Side-chain requirements of a minibinder against an actinomycete S24/S26 peptidase-domain protein

The target is a peptidase S24/S26A/S26B/S26C domain-containing protein from Actinomycetota, of which the sequence used here may be one domain. Its site consists of strands and adjoining loops, where arginines surround a small hydrophobic patch.

Target sequence: MSARLEPTLRGWGRVLVEGNSMLPTLRSGDRCLVRWGAPPRLGDVVVARRPDRPDRPDLLVIKRLTAREADGAWLEGDNRDGSHDSWVFGAVAEVDLLGVVRMRYRPRPSRIARAVGHC

Starting minibinder, 71 residues: DDDEKRESLERVYRGVQADIEEDPDDRKALEIAYINGNYIVLKNKLEGSFFYFSIDDLYEISEEEYLEAIQ

Modelled complex:
């Protein structure tokens, strides 16, 4: 599981990062603040449902929103070594983009930078 | 709607405060305060950085703004 949630449709929440798909931006064990329901922008790091696991709506991913197309949002991990993301499960419906990761607060507080483009 | 956001802010404060208090390194490096039930400020003493969380958004702030906010 890539994140543990205190789900609400609005407001702030905390998530625990599990896995390495967002390296070097986020490391497994990082604890982050998420703004639930915030409209994500290109380059934001988002929390999303997986379209390939409709049987597990509790199984969420943390990925970067790298593109928007007519059929949905394209999500990618920052890790160049690979990530289970839109290259595997395709575009993600906007309704499944649940919130924007704004900050890692532990182990060291840092804002999560928006990154536009792949480089 | 604002009540739900305020409740979420309080829950975040309590959770982050608990995380800080459980880890000796975080206790040395971080200070958190919940001001008037309206906003949170977080100071990273090691990096000299400061953050402000309202029910609507999060900002990085200056030391001067932080000192004003904890009054």
């Amino acid at each position: 599981m890539s994140a543990r949630l205190e789900p609400t449709l609005r407001g702030w929440g905390r998530v625990l990062v599990e896995g390495n798909s967002m390296l070097p931006t986020l490391r497994s064990g990082d604890r982050c603040l998420v703004r639930w329901g915030a409209p994500p922008r290109l380059g934001d790091v988002v929390v999303a449902r997986r379209p390939d696991r409709p049987d597990r709506p509790d199984l969420l991913v943390i990925k970067r929103l790298t593109a928007r197309e007519a059929d949905g949002a394209w999500l990618e991990g920052d890790n160049r070594d690979g990530s289970h993301d839109s290259w595997v499960f395709g575009a993600v419906a906007e309704v499944d983009l649940l919130g924007v990761v704004r900050m890692r607060y532990r182990p060291r507080p840092s804002r999560i930078a928006r990154a536009v483009g792949h480089c | 709607d604002d009540d739900e956001k305020r409740e979420s802010l309080e829950r975040v404060y309590r959770g982050v405060q608990a995380d800080i208090e459980e880890d000796p390194d975080d206790r040395k490096a971080l200070e958190i305060a919940y001001i008037n039930g309206n906003y949170i400020v977080l100071k990273n003493k090691l990096e000299g950085s400061f953050f402000y969380f309202s029910i609507d958004d999060l900002y990085e702030i200056s030391e001067e703004e932080y000192l004003e906010a904890i009054q």

At the start, the binder's first helix lies against target Trp12 and Tyr105, its strands cover target Leu33, Met103 and Pro109, and several of its aspartates pair with target arginines. Residues not marked as the target's belong to the binder. Each mutant is made from, and compared with, the working design, meaning the best variant so far. All structures and binding effects described here are computed, and none has been measured.

(1) Asp1Asn + Leu30Phe + Phe51Ala + Asp57Tyr is predicted to bind more weakly than the start and is set aside. Originally, Leu30 and Phe51 rest on target Pro109, Phe51 also meets target Met103 and Arg111, and Asp57 forms a salt bridge with target Arg102. The mutant has no reliable pose. Lost hydrophobic surface and lost charge pairing are plausible causes, but cannot be separated.

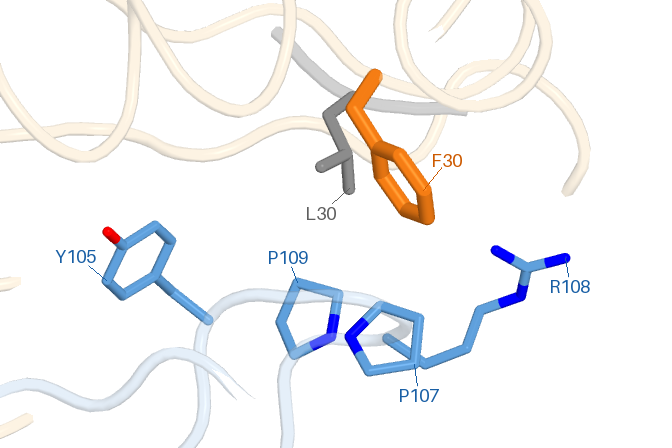
Leu30Phe is laid onto the earlier pose near target Tyr105 and Pro109, with the old side chain gray, the new one orange and target residues blue. Here and below, any dashes link polar atoms that lie close in one sampled model; the text goes by what most predictions agree on, which may be fewer bonds.

(2) Phe53Val + Ser54Leu + Asp57Glu is inferior by the score, so the start is retained. Phe53 had packed against target Leu33 and Met103, Ser54 had made a backbone hydrogen bond to target Trp12, and Asp57 had paired with target Arg102. Valine may be too short for this patch, although the new contacts are uncertain and either accompanying mutation could be responsible.

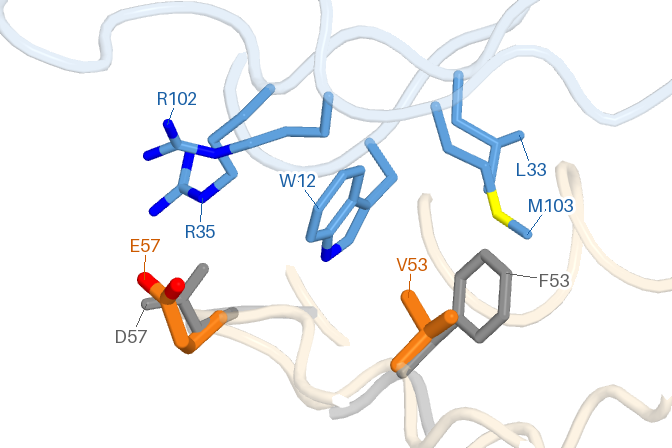
Phe53Val and Asp57Glu are shown with target Trp12, Leu33, Arg102 and Met103.

(3) Phe53Leu gives a large predicted gain and becomes the working design. This third-strand side chain shifts from target Leu33 and Met103 to target Trp12. Meanwhile, Asn44 gains a hydrogen bond to the backbone of target Pro109, and Leu42 leaves that proline. Leucine is still hydrophobic but smaller and more flexible than phenylalanine, which may let the sheet settle better against the target.

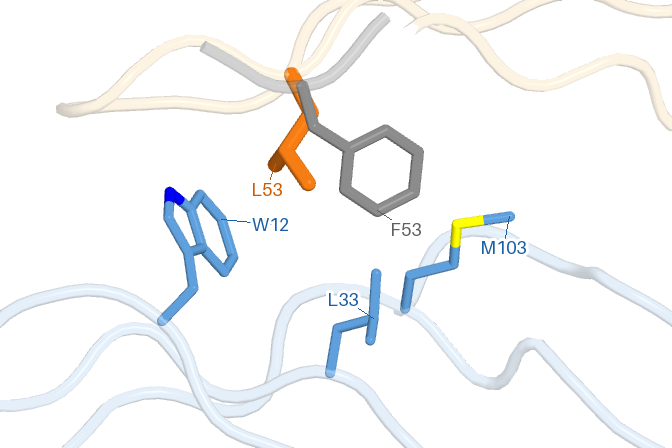
Phe53Leu is shown with target Trp12, Leu33 and Met103.

(4) Gly15Glu produces a large predicted loss and is dropped. In the first helix, glycine only grazes target Arg14, whereas glutamate packs against it and forms a salt bridge. Asp19, however, loses its packing on target Arg31. The contacts do not readily explain so large a loss, though the added side chain may crowd a closely fitted helix.

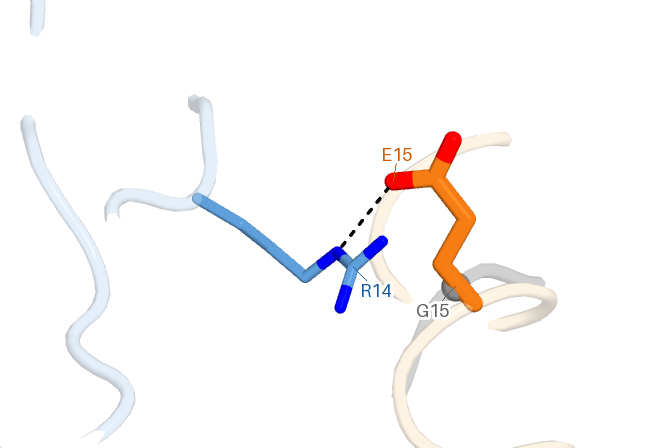
Gly15Glu appears beside target Arg14.

(5) Ser8Tyr is predicted to bind far more weakly and is not kept. Ser8, also in the first helix, sits against target Gly11 and Trp12 and hydrogen-bonds to the latter's backbone. With tyrosine, no dependable complex emerges. The likely inference is that a short hydroxyl side chain fits this close approach and a bulky ring does not.

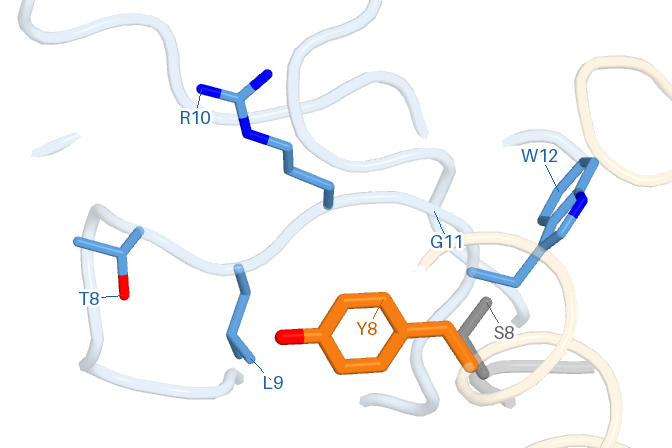
Ser8Tyr is shown with target Arg10, Gly11 and Trp12.

(6) Lys5Trp + Ser8Phe + Ala29Trp + Asn44Val has a strongly negative predicted effect and is discarded. Its placement is uncertain. Tryptophans replace Lys5, which touched target Gly11, and Ala29, which skimmed target Pro107 and Pro109, while valine cannot reproduce the side-chain hydrogen bonding of Asn44. Given the Ser8Tyr result, another ring at position 8 could suffice to explain the loss.

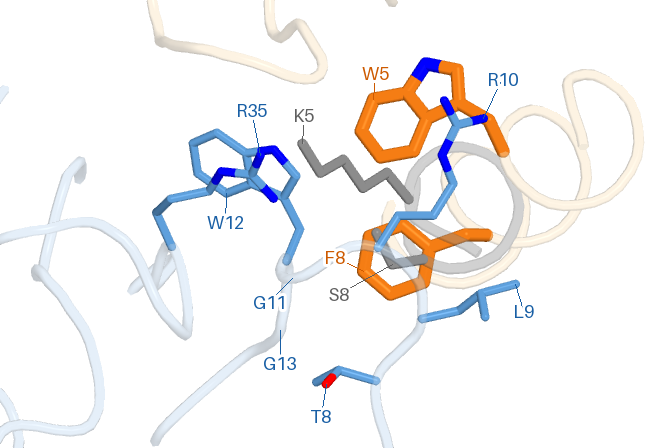
Ser8Phe and Lys5Trp are shown near target Arg10, Gly11, Trp12 and Arg35.

(7) Leu9His + Asp19Lys + Phe51Asp is far inferior by the score and is also dropped. Asp19 had bridged target Arg14 and Arg31 and hydrogen-bonded to target Tyr105, so lysine probably meets repulsion there. Leu9 and Phe51 had covered target Trp12 and Met103, respectively, surfaces ill suited to polar replacements. No trustworthy pose results, and any of these mutations may contribute.

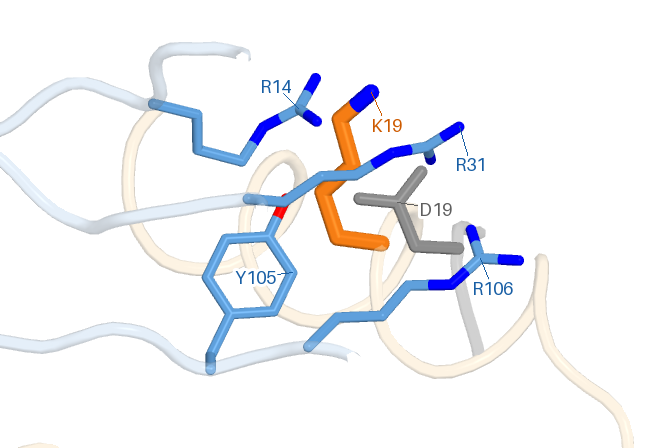
Asp19Lys is laid onto the earlier pose among target Arg14, Arg31, Tyr105 and Arg106.

(8) Asp1Glu + Asp23Gln + Asp26Leu + Leu58Lys is predicted to bind much more tightly and becomes the working design. Gln23 and Leu26 pack against target Arg106, where the aspartates had formed salt bridges, and Asp19 now pairs with that arginine. Ala29 gains contact with target Pro109, and Phe51 with target Arg102. Conversely, position 1 releases target Arg10, position 58 leaves the hydrophobic patch, and Asp56 loses its bridge to target Arg35. Better packing around target Arg106 may outweigh these losses, but no mutation is isolated.

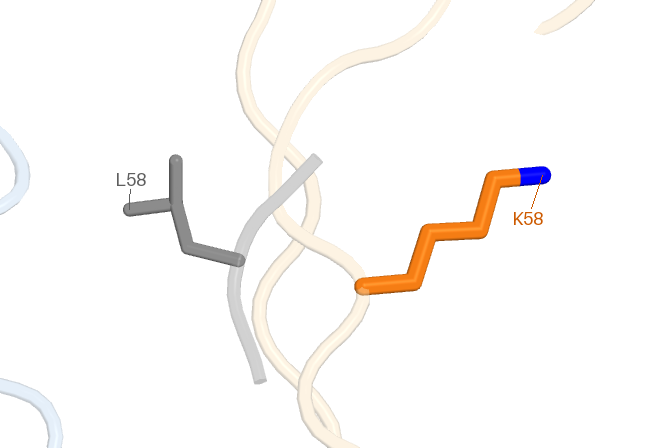
Leu58Lys is shown with the old binder laid onto the new pose and no target residue near enough to draw.

(9) Lys58Leu leaves predicted binding about the same, so Lys58 stays. Unlike lysine, this fourth-strand leucine packs against target Trp12 and Met103 and makes a backbone hydrogen bond to target Arg102. Losses elsewhere, including the bridge from Asp19 to target Arg106, may offset this. Lys58 therefore seems unnecessary for the preceding gain.

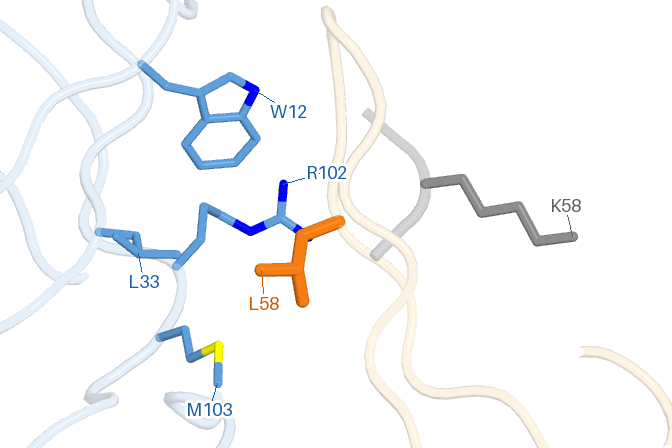
Lys58Leu is shown near target Trp12, Arg102 and Met103, with the old binder laid onto the new pose.

(10) Gln23Asp is level by the score, and the working design is unchanged. The loop residue keeps its packing on target Arg106 and recovers a salt bridge, perhaps worth little on a hydrated surface. With both reversions neutral, Asp26Leu and Asp1Glu become the likelier sources of the gain in mutant 8.

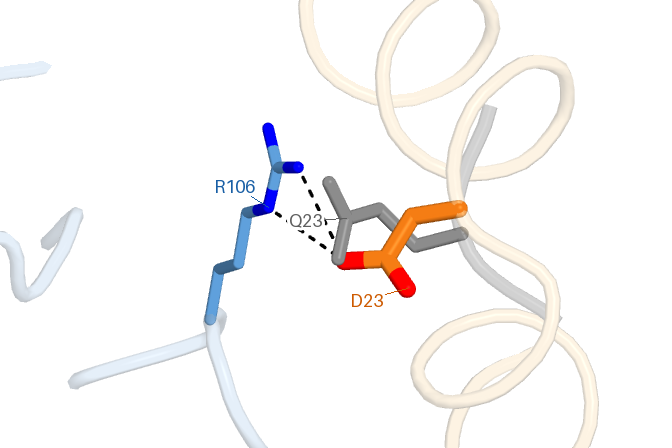
Gln23Asp appears beside target Arg106.

(11) Lys5Glu + Leu26Arg + Glu60Arg brings a large predicted loss and is rejected. The complex cannot be modelled with confidence. Glu5 might relieve the repulsion between Lys5 and target Arg35, but the other mutations put positive charge where Leu26 touched target Arg106 and Glu60 paired with target Arg111. New repulsion is a reasonable explanation.

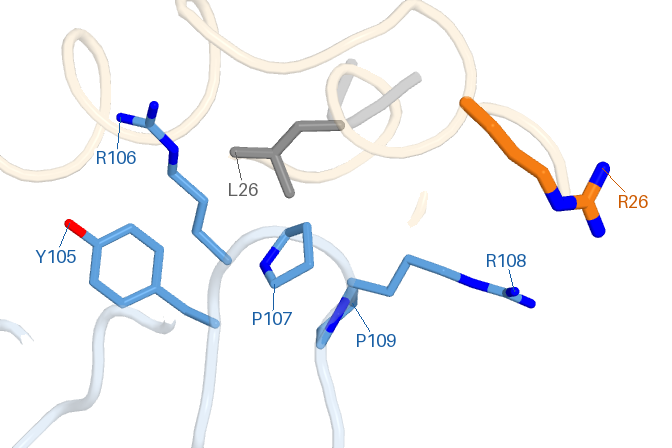
Leu26Arg is laid onto the earlier pose near target Tyr105, Arg106 and Arg108.

(12) For Glu1Arg + Arg11Gln + Leu46Phe + Glu47Ile, the predicted effect is strongly negative, and none is kept. Neither glutamate had a persistent contact, Arg11 only brushed target Pro7, and Leu46 lay against target Arg108. Without a credible pose the cause is unclear, although greater net positive charge or extra bulk at position 46 could matter.

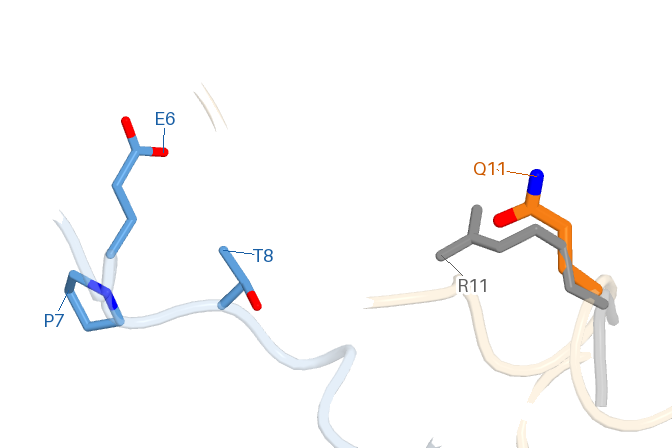
Arg11Gln is shown with target Glu6, Pro7 and Thr8.

(13) Gln23Asp + Leu26Thr + Ser49Lys + Phe50Tyr makes essentially no predicted difference and is not adopted. Asp23 again bridges target Arg106, and Thr26 packs there as leucine did, while Phe51 loses contact with target Arg102. Positions 49 and 50 stay off the interface. Position 26, in the second helix, thus appears to tolerate a smaller uncharged residue.

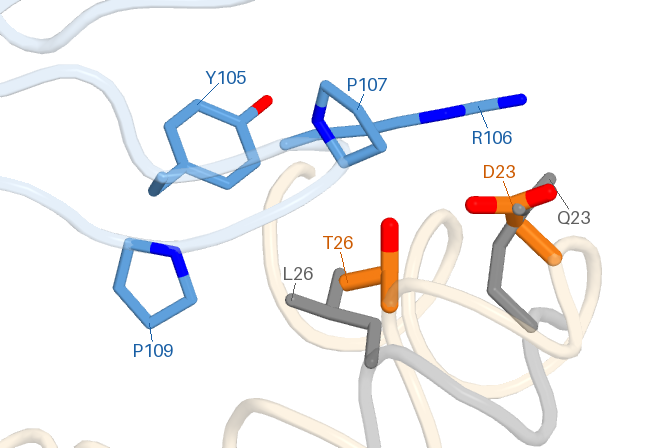
Leu26Thr and Gln23Asp are shown with target Tyr105, Arg106, Pro107 and Pro109.

(14) Ser8Arg + Leu9Tyr + Asp19Ser + Glu47Ala is predicted to bind much more weakly and is set aside. No convincing pose is obtained. Larger residues replace Ser8 and Leu9 against target Trp12, and Ser19 lacks the charge that engaged target Arg14, Arg31 and Arg106. Crowding and lost salt bridges probably both contribute, whereas Glu47 had no stable contact to lose.

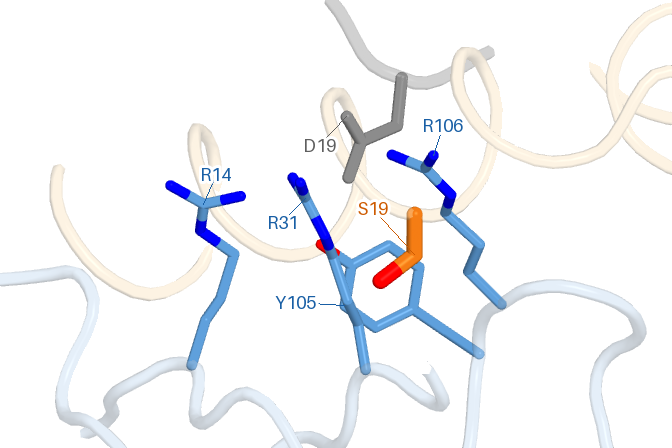
Asp19Ser is laid onto the earlier pose among target Arg14, Arg31, Tyr105 and Arg106.

(15) Gln23Asp + Ser54Asp + Lys58Leu is superior by the score and becomes the working design. Asp23 and its neighbour Glu22 gain salt bridges to target Arg106, and Leu58 packs against target Trp12, Arg102, Met103 and Arg111, while Ala29 and Phe51 lose some packing. In its loop, Asp54 preserves serine's backbone hydrogen bond to target Trp12. Its charge may suit this basic site, since the other mutations were neutral singly, but a joint effect remains possible.

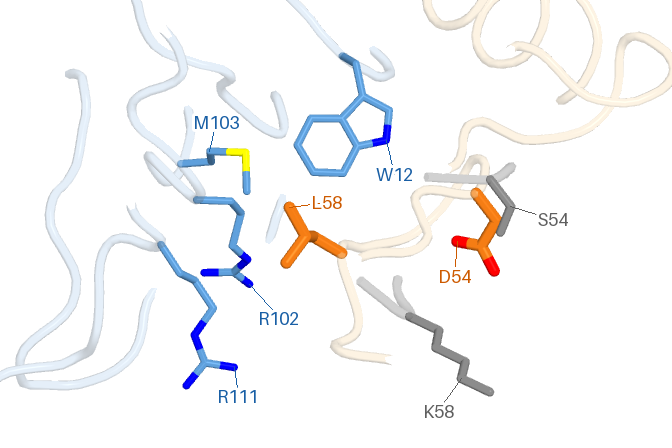
Lys58Leu and Ser54Asp are shown near target Trp12, Arg102, Met103 and Arg111, with the old binder laid onto the new pose.

(16) Ile55Met has a neutral predicted effect, so isoleucine is retained. Both residues make a backbone hydrogen bond to target Arg35, which presumably depends little on the side chain at this loop position.

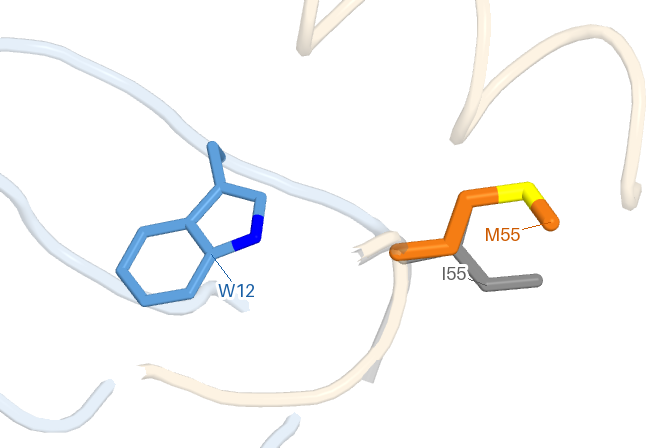
Ile55Met appears near target Trp12.

The best design in the series is mutant 15, far superior to the start by the score and with a confidently predicted interface. Its net changes are Asp1Glu + Asp26Leu + Phe53Leu + Ser54Asp, positions 23 and 58 having returned to their starting residues.

Final sequence: EDDEKRESLERVYRGVQADIEEDPDLRKALEIAYINGNYIVLKNKLEGSFFYLDIDDLYEISEEEYLEAIQ

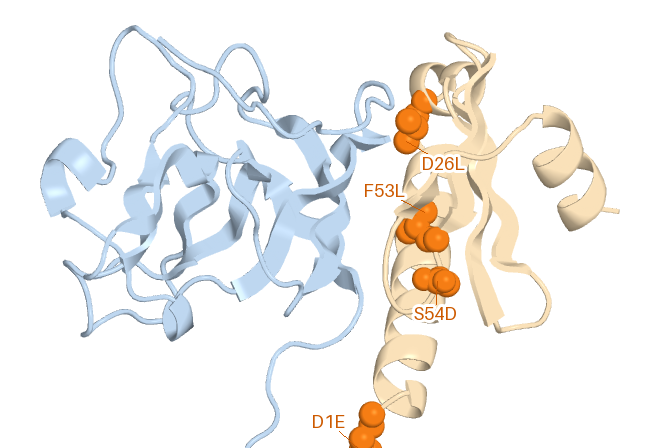
The final complex is shown with the target pale blue, the binder pale orange and side chains that differ from the start as orange spheres.

The predictions favor a closely fitted hydrophobic centre with an acidic rim. In the final model, Leu9, Val12, Leu53 and Leu58 gather around target Trp12, Leu42 and Phe51 cover target Met103, and Leu30 and Asn44 hold target Pro109. Single mutations give the clearest preferences: leucine over phenylalanine at 53, serine over tyrosine at 8, and glycine over glutamate at 15. Combined mutations suggest keeping aspartate at 19 among the target arginines, a hydrophobic residue at 51, an uncharged one at 26 and perhaps aspartate at 54. Positions 23, 55 and 58 are more tolerant.

The predictions disfavor bulk where the first helix approaches the target closely and, less directly, polar residues over the hydrophobic patch or added positive charge near the arginines. An extra salt bridge is not by itself enough to improve predicted binding, even on so basic a surface.